Interviewer: How does a nanobody grip a surface where greasy side chains sit among acidic ones and exposed backbone? That is the problem posed by this site on a cupin type-2 domain-containing protein.

The target sequence is: MDQNPVERVTLASLDLGDAARFSAVDVRRITIAPSIHPGAHWHDGPVFGVVESGSVHFRVGDQDEVILRSGDTFFEPGNATITRFDATNEGVTFLAWFPHPTGADPELTMGEFPPQDSTTPTAPRAR

The starting nanobody is: QVQLQESGGGLVQAGGSLRLSCAASGTDFSRLILGWYRQAPGKERELVAGINTRGRTGYADSVKSRFTISRDNAKNTVYLQMNSLKPEDTAVYYCAAMLPEDLFPFYWGQGTQVTVSS

Designer: Every structure and binding effect here is a model's prediction, and none is a measurement. Numbering runs sequentially along each chain, without an antibody scheme. At the start, the binder's CDR2 makes polar contacts with target D44, E107, T109 and E112. Its CDR3 lies against hydrophobic residues such as target I30, F94 and M110.

Interviewer: What does the first round, T57N in CDR2, do?

Designer: It gives a predicted gain. Threonine only grazes target W42 and T109, whereas asparagine rests against target Q116 and hydrogen-bonds to its backbone. The amide probably has the reach and geometry for that bond. This becomes the running best.

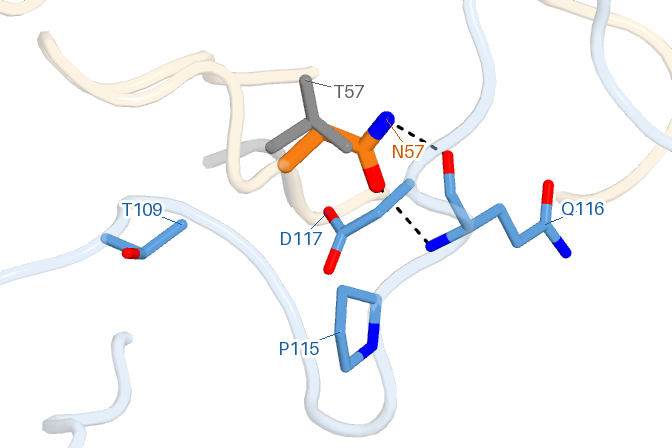
T57N near target T109, P115, Q116 and D117, with the old side chain gray, the new one orange and target residues blue. The close-ups each come from a single predicted structure, whose polar contacts are dashed; the text follows the consensus of the predictions, so the two can differ.

Interviewer: And N57I at the same position?

Designer: A predicted loss. Isoleucine has no polar side-chain group and merely brushes target Q116, losing the hydrogen bond. Binder R56 also loses its salt bridge to target D44, though binder E44 gains a bond to target H37. N57 stays.

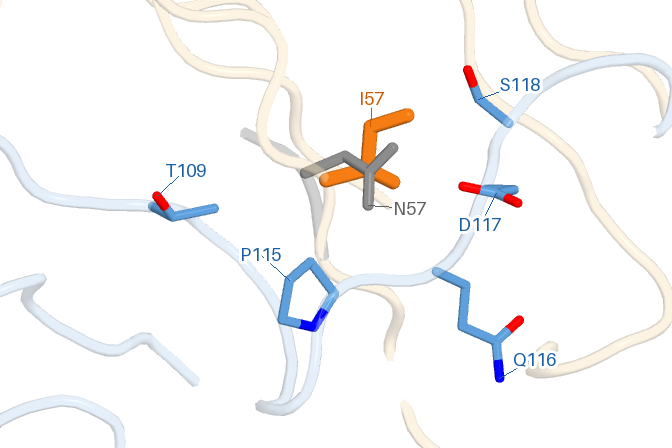
N57I with target T109, P115, Q116, D117 and S118.

Interviewer: What about G58A, next door?

Designer: The predicted loss is large, and the complex can no longer be placed reliably. Glycine sits lightly against target W42 and the stretch from T109 to E112. Even a methyl group may be too much there, or the backbone may need glycine's flexibility.

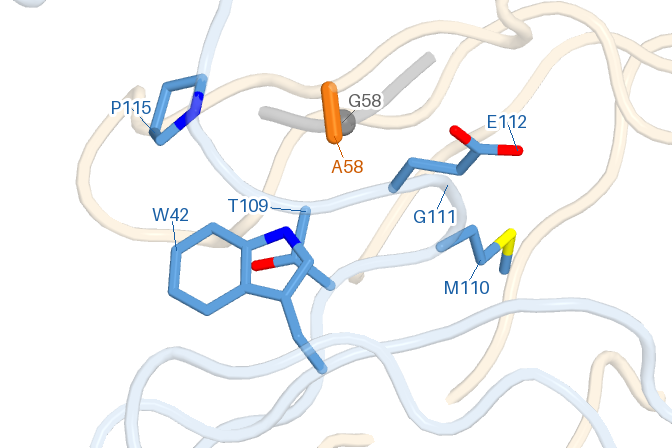
G58A with target W42 and T109 through E112.

Interviewer: How do G50N and G55L fare together in CDR2?

Designer: They bring a large predicted loss, again without a dependable binding arrangement. G50 lies just beside target M110, and G55 skims target D117. Added bulk could disturb either spot, and the pair cannot tell us which.

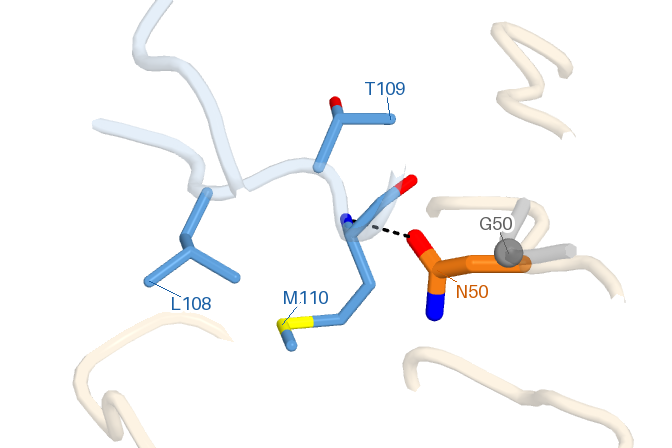
G50N with target L108, T109 and M110.

Interviewer: And G55Q alone?

Designer: The prediction is essentially unchanged. Glutamine finds no lasting partner, although the backbone of binder S65 gains a bond to target Q116. Position 55 seems to have room, which casts suspicion on G50N in the previous round without proving it. The edit is not kept.

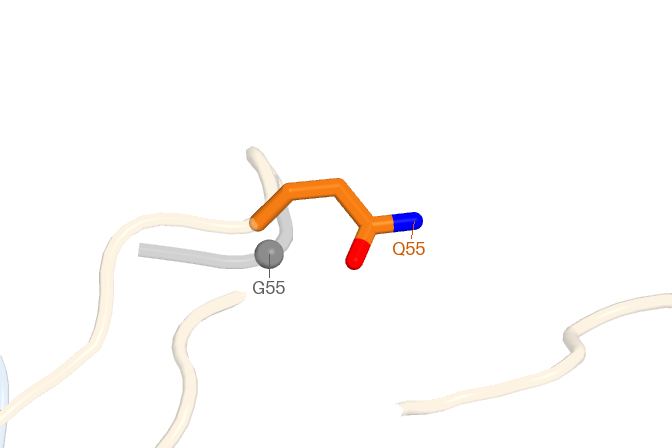
G55Q, with no target residue close enough to be drawn.

Interviewer: What happens with N57H?

Designer: A large predicted loss. Yet histidine, like asparagine, touches target Q116 and bonds to its backbone, so the contacts don't explain the result.

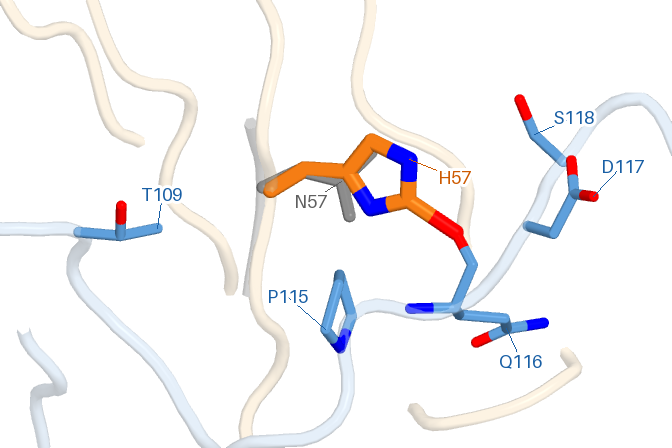
N57H with target T109, P115, Q116, D117 and S118.

Interviewer: Suppose G50L comes with N57K?

Designer: That is also a large predicted loss, leaving the binder's position uncertain. Leucine may crowd target M110, and the long, charged lysine may fail to replace the amide's bond to target Q116. Neither edit can be blamed separately.

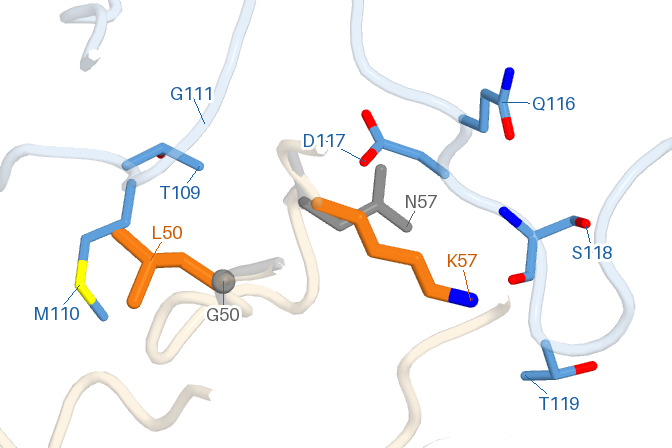
N57K and G50L laid onto the earlier design's pose, with target T109, M110, G111 and Q116.

Interviewer: What does G58P do?

Designer: It causes a large predicted loss, with no trustworthy model of the complex. Proline adds bulk beside target T109 to E112, restricts the backbone and removes its NH. Like alanine, it suggests that this position needs glycine's small size or freedom.

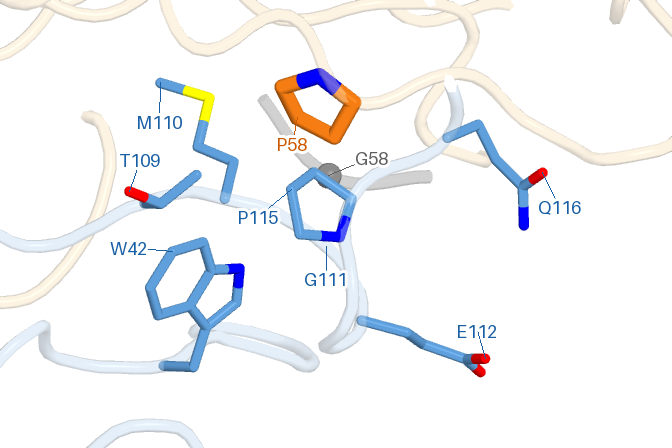
G58P with target W42, T109 through E112, P115 and Q116.

Interviewer: Over in CDR1, what about G35K?

Designer: The model predicts a large loss and settles on no reliable arrangement. G35 just reaches target M110, so lysine probably forces a long, charged chain into a tight, greasy space. The running best still carries only T57N.

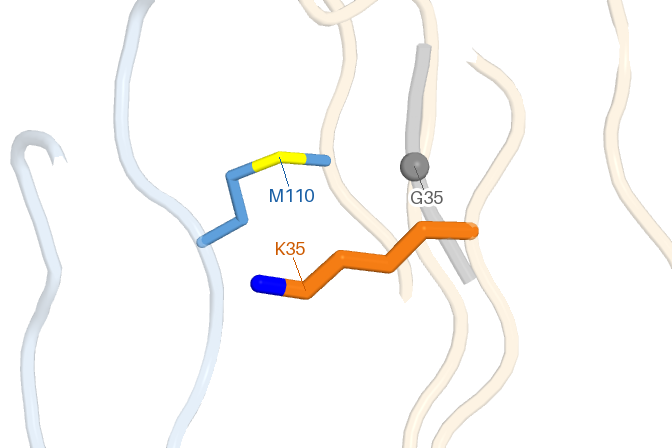
G35K with target M110.

Interviewer: How does L103F in CDR3 turn out?

Designer: As a predicted gain. Leucine already nestles among target I30, I32, F85, F94 and L108. Phenylalanine keeps all of these and adds target H41, so the larger ring probably fills this hydrophobic pocket better. It joins the running best.

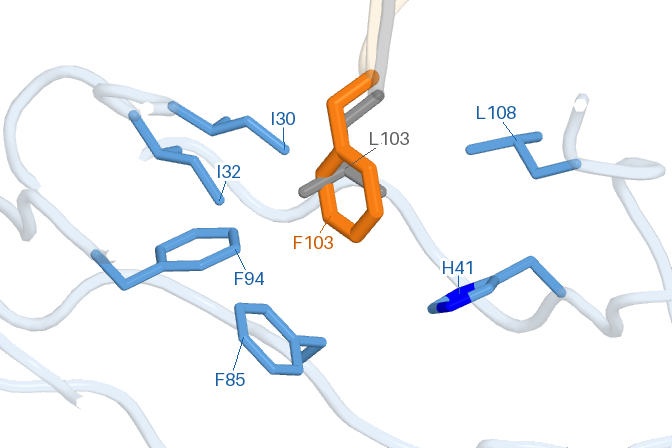
L103F with target I30, I32, H41, F85, F94 and L108.

Interviewer: On that background, what does N57T do?

Designer: Going back gives a predicted loss. In the running best, N57 bonds to the backbone of target Q116, leans on target P115 and uses its own backbone to bond to target W42. Threonine retains only the W42 bond, perhaps for lack of reach. The bridge from binder R56 to target D44 goes too.

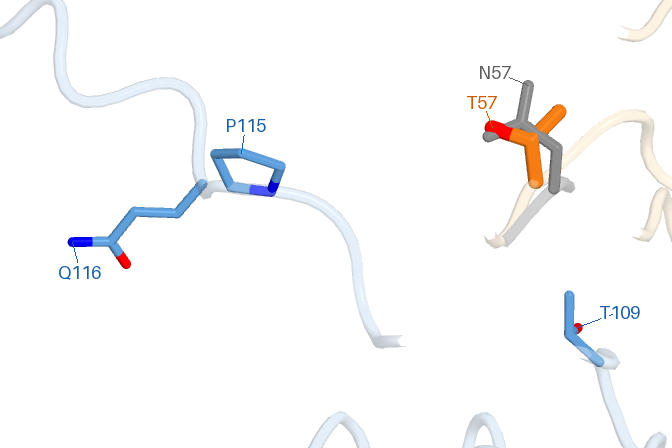
N57T with target T109, P115 and Q116.

Interviewer: And N57D?

Designer: Here the predicted loss is large. The binder shifts, and aspartate only grazes target T109, P115 and Q116. It has asparagine's shape, but its charged side chain cannot donate a hydrogen bond, which may be what the target backbone needs.

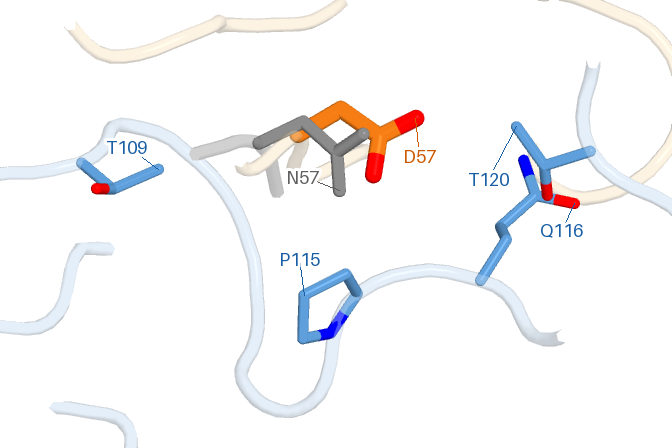
N57D with target T109, P115, Q116 and T120.

Interviewer: What about R56H in CDR2?

Designer: It comes out as a predicted loss. Histidine still lies against target W42 but lacks arginine's salt bridge to target D44, as suits a shorter, mostly neutral side chain. Binder I33 also loses touch with target E107. Whether either change causes the loss is uncertain, and R56 stays.

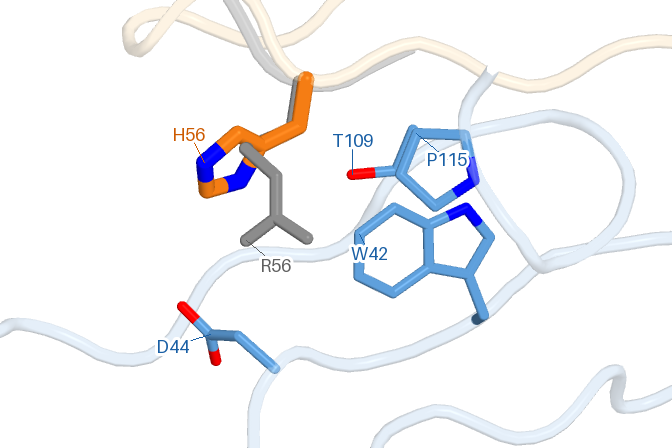
R56H with target W42, D44, T109 and P115.

Interviewer: How does N57I fare with F103 in place?

Designer: The result is a large predicted loss. Isoleucine touches target Q116 and the two backbones bond, but the contacts with target W42 and P115 disappear. That new bond apparently cannot replace what asparagine provides.

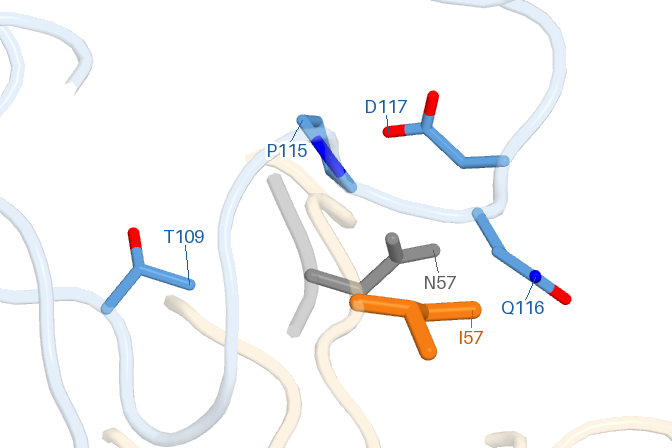
N57I with target T109, P115, Q116 and D117.

Interviewer: What about G35A together with R56Q?

Designer: A predicted gain, and both enter the running best. Alanine presses against target M110, which glycine hardly reached, and its methyl may fit where lysine could not. Glutamine stays against target W42 but gives up the D44 bridge. Elsewhere, binder G50 gains a backbone bond with target M110 and binder L47 meets target G39, while binder I33 and Y37 lose contact with target E107 and M110, respectively.

Neither edit can take the credit alone. Still, the gain comes despite losing the same contacts as R56H, so those seem dispensable here.

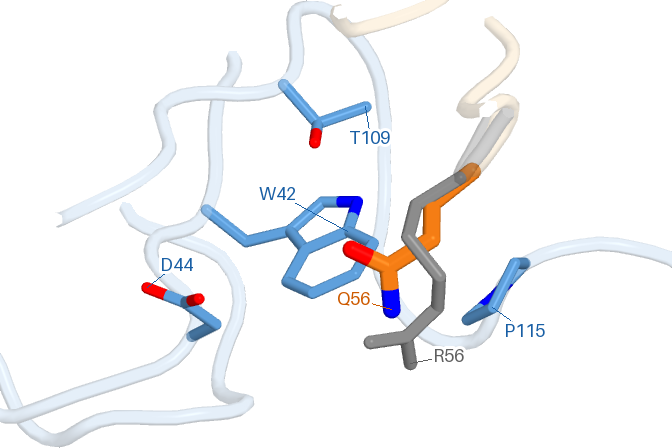
R56Q with target W42, D44, T109 and P115.

Interviewer: And D28I in CDR1, paired with N57I?

Designer: Together they give a predicted loss. Binder position 28 has no lasting target contact either way. I57 again trades asparagine's contacts for a backbone bond with target Q116. Its earlier results make it the likelier cause, though D28I is never tried alone.

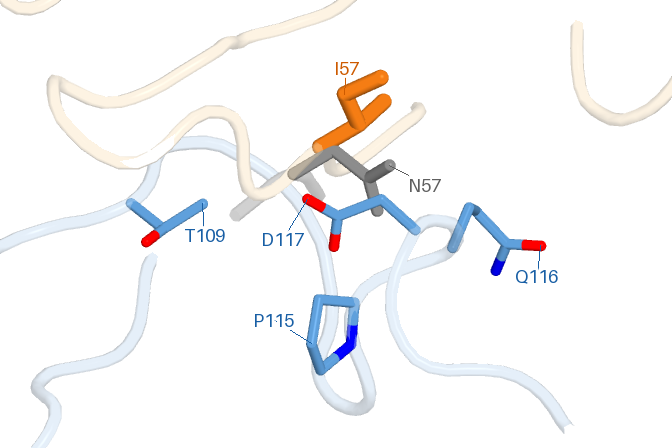
N57I with target T109, P115, Q116 and D117.

Interviewer: What does D102N in CDR3 do?

Designer: It makes no clear predicted difference. Aspartate only skims target L108, and asparagine has no steady partner, so the charge seems to matter little. Binder N57 gains contact with target Q116 while binder F103 loses target F94. The running best stands.

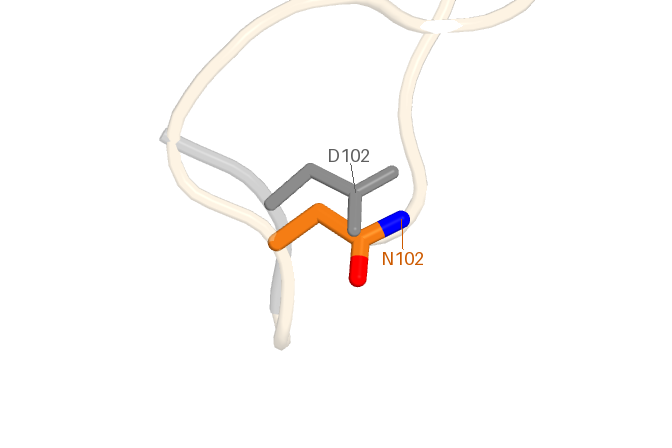
D102N, with no target residue close enough to be drawn.

Interviewer: And N52D with N57S, both in CDR2?

Designer: They produce a large predicted loss. D52 keeps asparagine's bond to target T109 but puts a negative charge beside target E107. Serine bonds backbone to backbone with target Q116 and loses target W42 and P115. Binder R54 loses its links to target E107 and D105, and binder G50 its bond to target M110. Repulsion and the missing amide at 57 could both contribute.

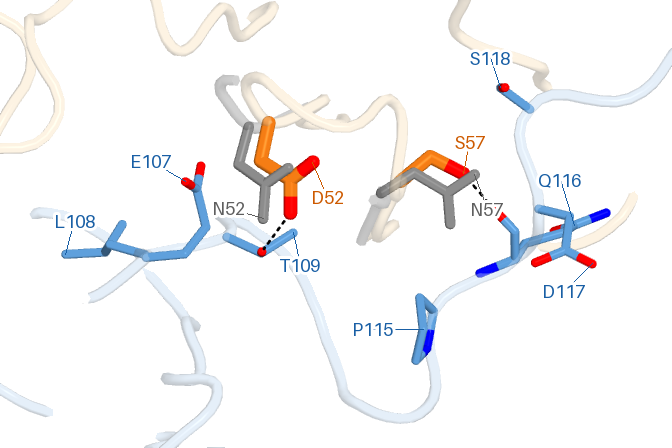
N57S and N52D with target E107, L108, T109, P115 and Q116.

Interviewer: Which design is best overall?

Designer: The one carrying G35A, R56Q, T57N and L103F. It shows a large predicted gain over the start, and its interface is modelled with confidence.

Its sequence is: QVQLQESGGGLVQAGGSLRLSCAASGTDFSRLILAWYRQAPGKERELVAGINTRGQNGYADSVKSRFTISRDNAKNTVYLQMNSLKPEDTAVYYCAAMLPEDFFPFYWGQGTQVTVSS

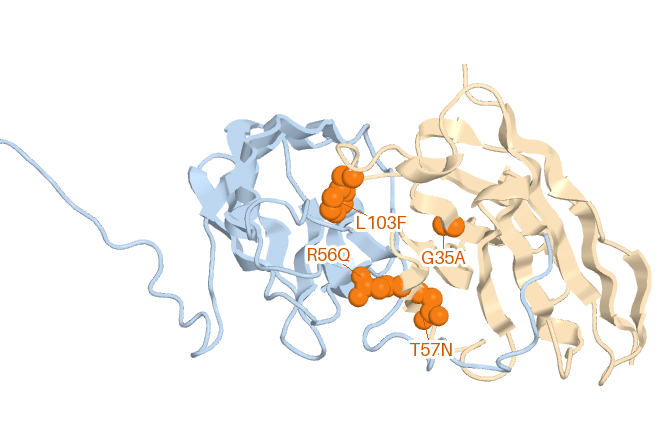
The final complex, with the target pale blue, the binder pale orange and side chains that differ from the start as orange spheres.

Interviewer: So what does this target want from a binder?

Designer: The predictions favor an aromatic ring at binder position 103, in the pocket around target I30, H41 and F94. At 57 they favor asparagine over every alternative tried, with its amide near the backbone of target Q116. Target M110 is surrounded by binder A35, L47 and M98, while binder N52, T53 and R54 hold the stretch around target E107 with polar and charged contacts. Binder Y59 and K64 engage target E112. Many of these supporting residues are never varied, so their importance is inferred from contacts.

The predictions also favor glycine at binder 58, a small residue at 35 and probably glycine at 50. Glutamine serves at 56, at least alongside A35, and positions 55 and 102 tolerate the amides tried. The things to avoid are bulk at 58, lysine at 35, a negative charge at 57 and, less certainly, another acid facing target E107.